# Varying a minibinder against an mpaB-type oxygenase

The target is an ER-bound oxygenase mpaB/mpaB'/Rubber oxygenase catalytic domain-containing protein from Gammaproteobacteria, possibly just one domain of it.

Target sequence: MATSGGTTPFTQLLKPVHDRVRGWIIDTVATHDKFGIDYDAPVGDRGLFGPDSVTWKIHADFPGMMAGGIAALMLQTLHPRALAGVWDHSRFREDPLGRLRNTTTFVAATSYAPTADAERLIGIVDRMHARVVGETPEGEPYDARDPELLTWVHCTEMAMFLEGYKRYRRADLPAGAEDAYFDETRCIAEKLGARNVPASRAEMTEYFAAVQPQLRFDERSRATLAVLEAMELPVPVAGVSRRTFLGAGAALLPEWARAHIGRSRRERLVDRAAAAALGRVAPMIRASMSEGVAMRSARRCGAGREALVFD

Starting binder sequence: MEKFTREDLKLVMEAFFKDDFDEYFDKNGTGETFDDLLDKSINYFFDGDEPSDEEVVFLILFLAFLLLVLKSQ

All structures and binding effects described here are computed, not measured.

## 1. Positions 14, 23 and 67

The first variant changes the binder's Glu14 to Gln, Glu23 to Asp and Leu67 to Tyr. Neither glutamate has a steady partner, while Leu67, on helix 3, rests against the target's Val237.

Honestly, the prediction looks like a step backward, so the starting design remains the current lead. Tyr67 still meets Val237, and the other two positions stay unengaged. A hydrophobic valine may prefer leucine to a bulky phenol, but the contacts don't identify the culprit.

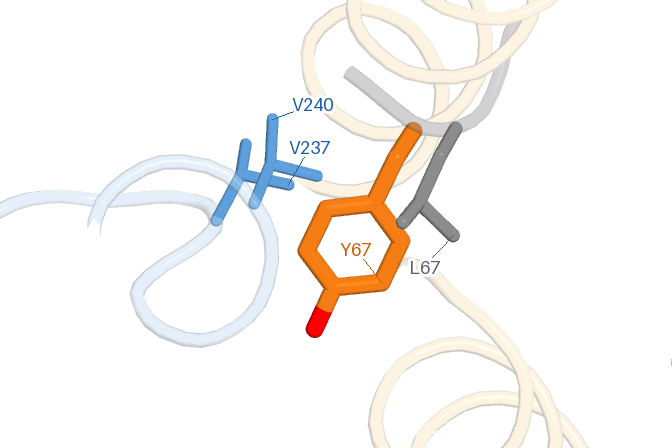
Leu67 to Tyr beside the target's Val237 and Val240, with the old side chain gray, the new one orange and target residues blue. Each close-up shows one of several predicted models, with close polar atoms joined by dashes; some don't hold up in repeat predictions, and the text doesn't count them.

## 2. Positions 20, 64 and 65

Next come Asp20 to Lys, Ala64 to Trp and Phe65 to Tyr. Asp20 grazes the target's Gly239, Ala64 just reaches its Val237 and Val240, and Phe65 lies against its Phe10, Leu13 and Leu14.

Predicted affinity falls sharply, and the changes are dropped. Lys20 still only grazes Gly239. Trp64 engages the target's Val17, Val21, Val237 and Val240, while Tyr65 exchanges its former partners for Val17. The large indole may be forcing helix 3 to resettle, or the hydroxyl may suit a greasy patch poorly.

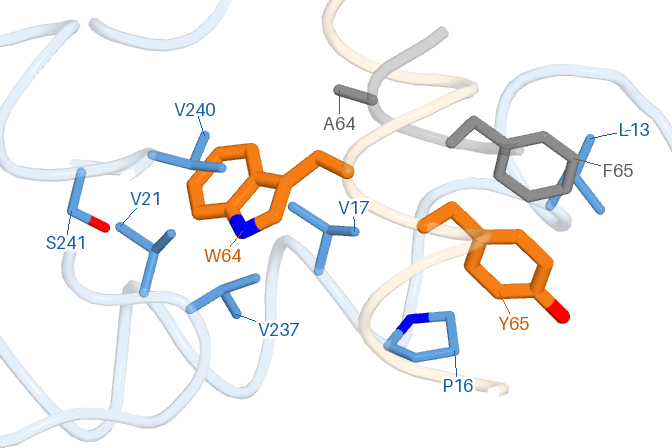
Phe65 to Tyr and Ala64 to Trp among the target's Leu13, Val17, Val21, Val237 and Val240.

## 3. Positions 15, 62 and 68

This variant takes Ala15 to Leu, Phe62 to Asn and Leu68 to Ile. Ala15, on helix 1, touches the target's Val270 and hydrogen-bonds through its backbone to Arg243. Phe62 has no lasting contact, and Leu68 sits against the target's Val17, Pro236 and Val237.

These changes may make the binder far less potent in the prediction, and none is kept. No reliable bound arrangement emerges, so there are no new contacts to interpret and no way to apportion blame.

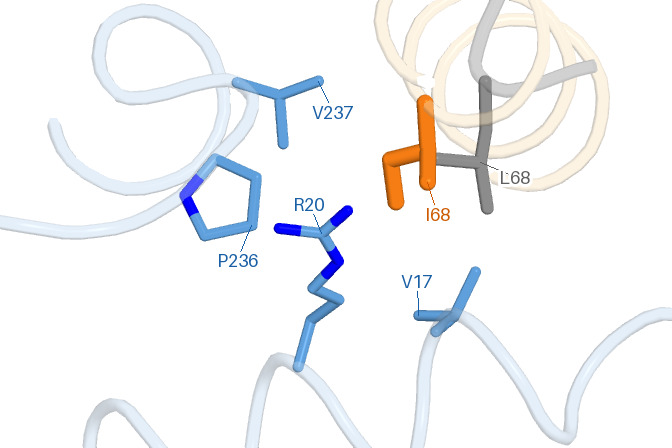
Leu68 to Ile near the target's Val17, Arg20, Pro236 and Val237.

## 4. Position 62

Here the only change is Phe62 to Lys, at a helix 3 position without a steady target partner.

The mutant looks like an improvement in the model and becomes the current lead. Lys62 has no steady partner either. Elsewhere, the binder's Phe16 gains the target's Thr244 and Asp53 settles against Arg272, while Phe4 and Ile60 lose Ala273 and Ala15 loses its hydrogen bond. The benefit appears indirect: a charged side chain may suit this spot better than an unengaged aromatic ring.

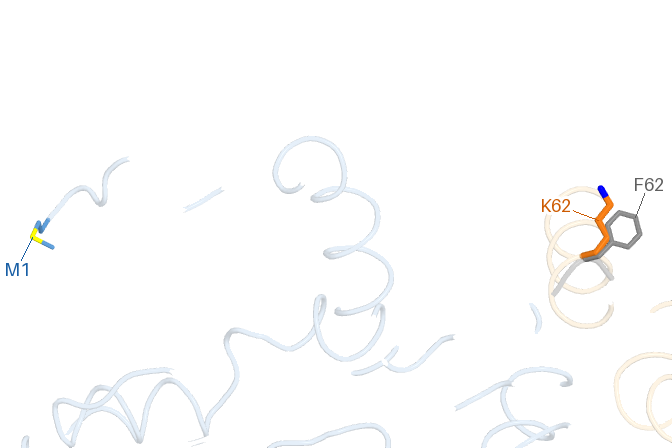
Phe62 to Lys, shown with the target's Met1.

## 5. Positions 2, 15 and 61

With Lys62 in place, the changes are Glu2 to Gln, Ala15 to Met and Leu61 to Phe. Glu2 makes a backbone hydrogen bond with the target's Arg272, Ala15 touches Val270, and Leu61 brushes Arg280 and Val281.

Computed affinity is greatly reduced, and the current lead stands. Gln2 keeps the hydrogen bond, Met15 holds Val270 and recovers the backbone bond to Arg243, and Phe61 lies against Ala277, Arg280 and Val281. However, the Phe16 and Asp53 contacts just gained disappear. Added bulk could be shifting the helices, and removing an acid near Arg272 could also cost something.

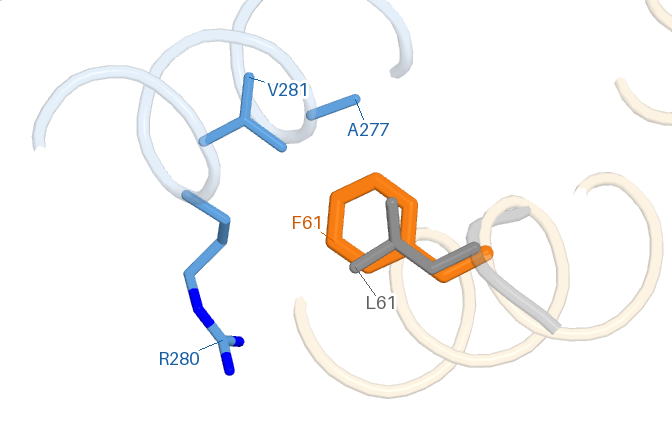
Leu61 to Phe beside the target's Ala277, Arg280 and Val281.

## 6. Positions 8, 11 and 57

This variant combines Asp8 to Glu, Leu11 to Glu and Val57 to Ala. Asp8 forms a salt bridge with the target's Arg265 and touches Leu269. Leu11 leans on Arg266, and Val57 on Ala276, Ala277 and Arg280.

The trio is predicted to make the binder more potent, and all three join Lys62 in the current lead. Glu8 preserves both interactions, and Glu11 adds its own salt bridge to Arg265. Ala57 keeps the valine's partners, while the binder's Phe4 regains Ala273 and Ile60 meets Ala273 and Ala277. Plausibly the extra acid complements this arginine-rich helix and the smaller alanine allows a closer approach, though their contributions can't be separated.

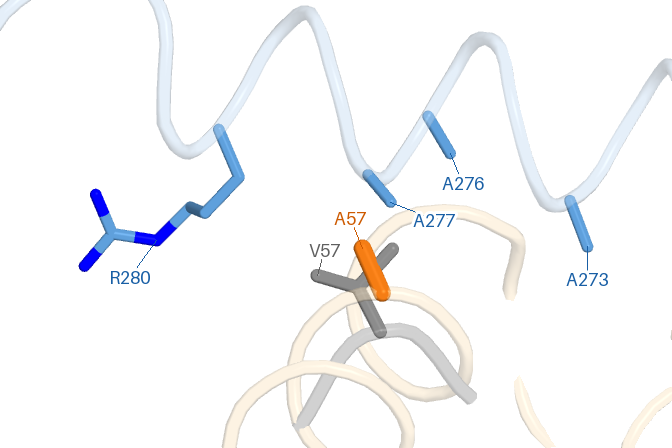
Val57 to Ala facing the target's Ala273, Ala276, Ala277 and Arg280.

## 7. Positions 11, 15 and 57

Now we have Glu11 to Arg, Ala15 to Gly and Ala57 to Ser. In the current lead, Glu11 pairs with the target's Arg265, Ala15 has both Val270 and its backbone bond to Arg243, and Ala57 sits against Ala276, Ala277 and Arg280.

Frankly, the prediction looks like a big step backward, and the variant is set aside. The model finds no convincing way to dock it. Each change is a possible liability: arginine brings like charges together, glycine destabilizes helices, and serine puts a hydroxyl against methyl groups.

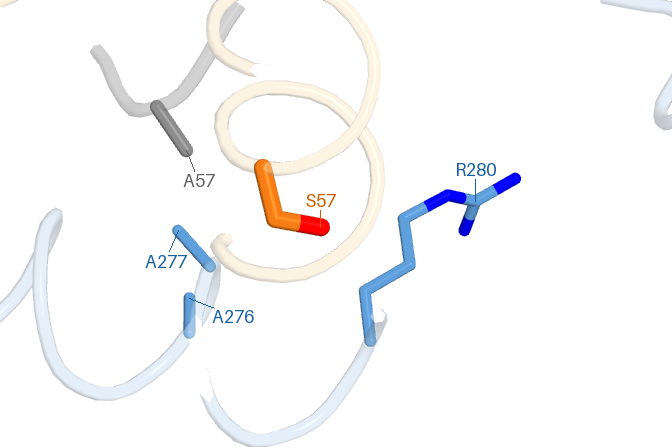
Ala57 to Ser near the target's Ala276, Ala277 and Arg280.

## 8. Position 15

Ala15 to Glu comes alone, replacing the methyl group that touches the target's Val270, beside the backbone bond to Arg243.

Predicted affinity is essentially unchanged, so alanine stays. Glu15 lies against Arg243 and Val270 and forms salt bridges with Arg243 and Arg266. The cost of desolvating and ordering the glutamate may offset those bridges. This position can evidently accept a longer side chain, so size alone is an unlikely explanation for the Leu15 and Met15 variants.

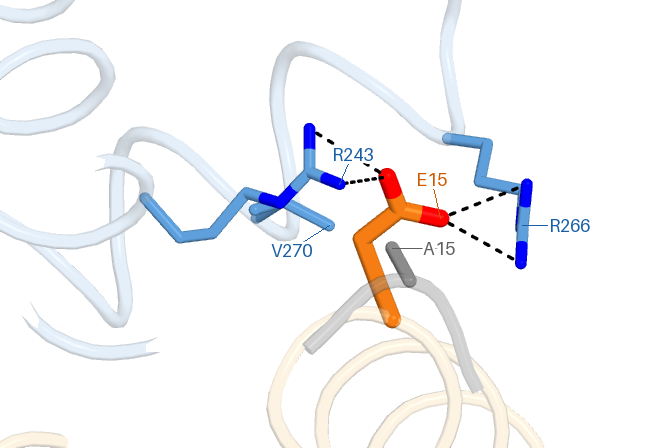
Ala15 to Glu among the target's Arg243, Arg266 and Val270.

## 9. Position 17

The change is Phe17 to Trp, where the binder's ring rests on the target's Val240.

Tryptophan is expected to leave the binder less potent than the current lead, and it is not retained. Trp17 reaches both Val237 and Val240, but the binder's Leu67 loses Val237, Leu68 loses Pro236 and Phe4 loses Ala273. The larger ring seems to compete with the end of helix 3 for the same small hydrophobic patch.

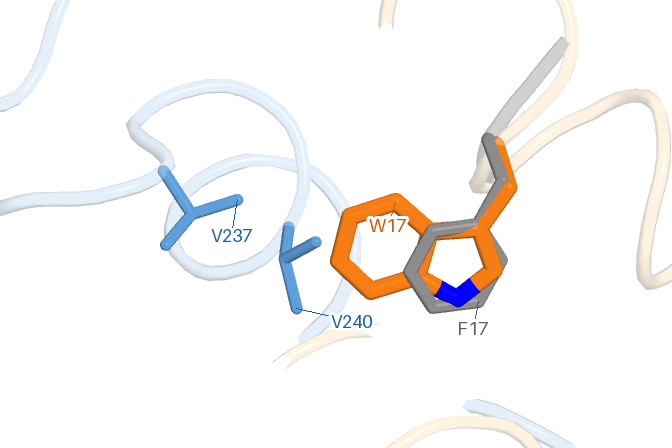
Phe17 to Trp beside the target's Val237 and Val240, with the old binder superimposed on the new pose.

## 10. Position 8

Glu8 to Gln removes the charge from a side chain that pairs with the target's Arg265 and touches Leu269.

Honestly, the modelled mutant looks like a wash, and Glu8 stays. Gln8 keeps Leu269 but loses the salt bridge, and the binder's Glu2 loses one with Arg272. The charge at position 8 appears dispensable, perhaps because Glu11 is also available to Arg265.

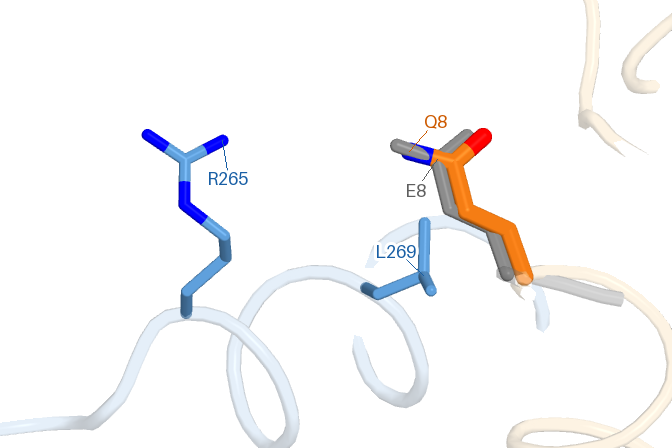
Glu8 to Gln beside the target's Arg265 and Leu269.

## 11. Positions 4, 16 and 20

This variant changes Phe4 to Trp, Phe16 to Leu and Asp20 to Ile. Phe4 covers the target's Leu269, Arg272 and Ala273. Phe16 fits among Arg243, Thr244, Val270 and Ala274, and Asp20 skims Gly239 and Val240.

Computed affinity drops steeply, leaving the current lead in place. Trp4 keeps the same partners, Ile20 meets Gly239, and the binder's Asp19 gains a salt bridge with Arg243. Leu16, though, has only a backbone hydrogen bond to Arg243, while the binder's Val12, Ala15 and Ala57 lose Ala273, Val270 and Ala277, respectively. Losing the Phe16 ring is a plausible cause, although this variant doesn't isolate it.

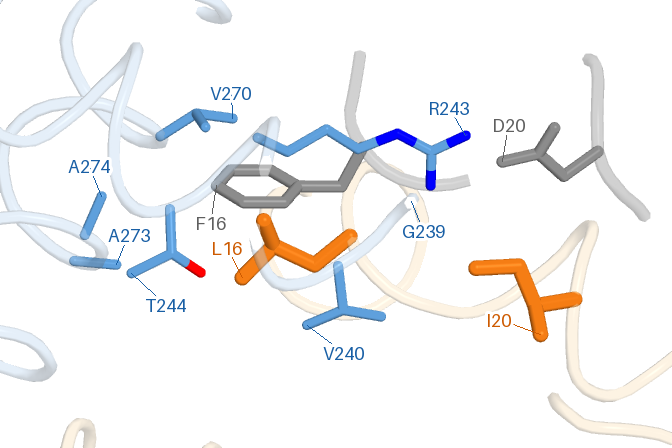
Phe16 to Leu and Asp20 to Ile near the target's Gly239, Val240, Arg243, Thr244, Val270 and Ala274.

## 12. Position 54

Glu54 to Ser shortens and neutralizes a helix 3 side chain that forms a salt bridge with the target's Arg280.

The binder is predicted to be about equally potent, so Glu54 remains. Ser54 hydrogen-bonds to Arg280, including through the backbone, which may compensate for the missing charge pair.

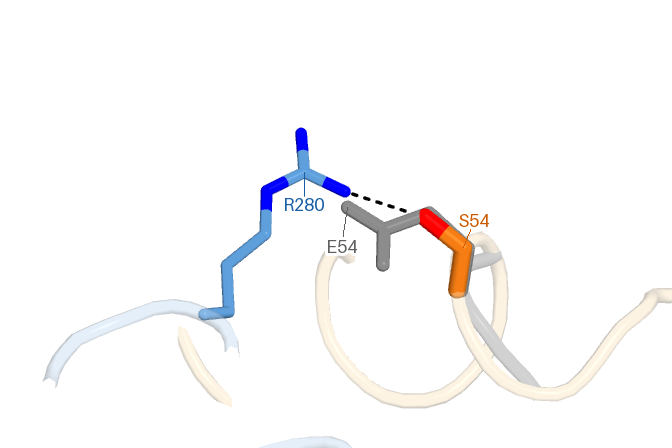
Glu54 to Ser beside the target's Arg280.

## 13. Position 16

Phe16 to Gln replaces the ring lying among the target's Arg243, Thr244, Val270 and Ala274.

In the prediction this looks like a major step backward, and phenylalanine stays. Gln16 makes only glancing contact with Val240, Arg243 and Thr244. The binder's Ala64 gains Val240, but Leu67 loses Val237. As this change comes alone, it argues that the ring is an anchor bridging two target helices, which a flexible amide cannot replace. The Leu16 variant fits that reading.

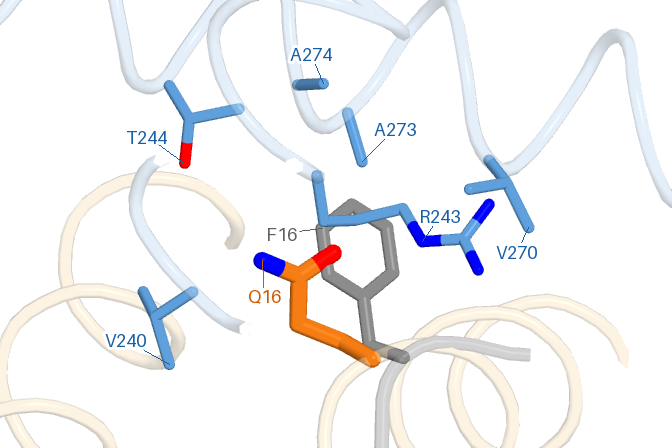
Phe16 to Gln among the target's Val240, Arg243, Thr244, Val270 and Ala274.

## 14. Position 3

Lys3 to Trp alters a residue in the binder's N-terminal loop that only brushes the target's Arg272.

Predicted affinity is reduced, and the change is discarded. Trp3 makes no more contact than lysine did, so the interface offers no clear explanation. A large hydrophobe with nothing to bury against may simply suit this loop poorly.

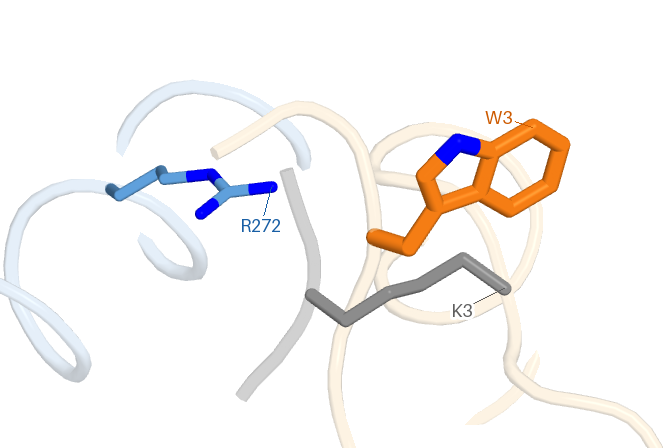
Lys3 to Trp near the target's Arg272.

## The final design and what the target favors

The best design is variant 6, carrying Asp8 to Glu, Leu11 to Glu, Val57 to Ala and Phe62 to Lys. It is predicted to bind far better than the starting design, with a confidently modelled interface.

Final binder sequence: MEKFTREELKEVMEAFFKDDFDEYFDKNGTGETFDDLLDKSINYFFDGDEPSDEEVAFLILKLAFLLLVLKSQ

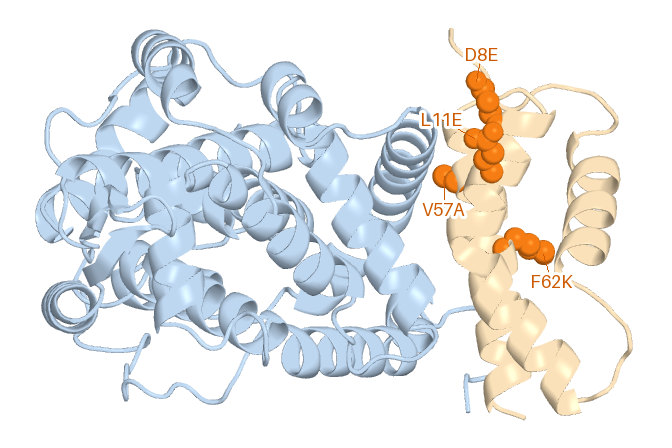
The final complex, with the target pale blue, the binder pale orange and side chains that differ from the start as orange spheres.

The predictions favor a snug hydrophobic center. The clearest preference is for Phe16, between the target's Arg243 and Thr244 on one helix and Val270 and Ala274 on another. The binder's Phe4, Val12, Ala57 and Ile60 cover the target face from Leu269 to Ala277, while Phe17, Leu67 and Leu68 share Pro236, Val237 and Val240.

Around that center, the favored design sets acids against target arginines: Glu8 and Glu11 at Arg265, Glu2 and Asp53 at Arg272, and Glu54 at Arg280. There is latitude here, since Gln8, Ser54 and Glu15 each make little predicted difference. At binder position 62, which has no steady contact, lysine is preferred to phenylalanine.

The predictions argue against giving up the ring at binder position 16 and against tryptophan at 3 or 17. Combined changes suggest, less firmly, avoiding extra bulk along helix 3 and a positive charge facing the target's Arg265.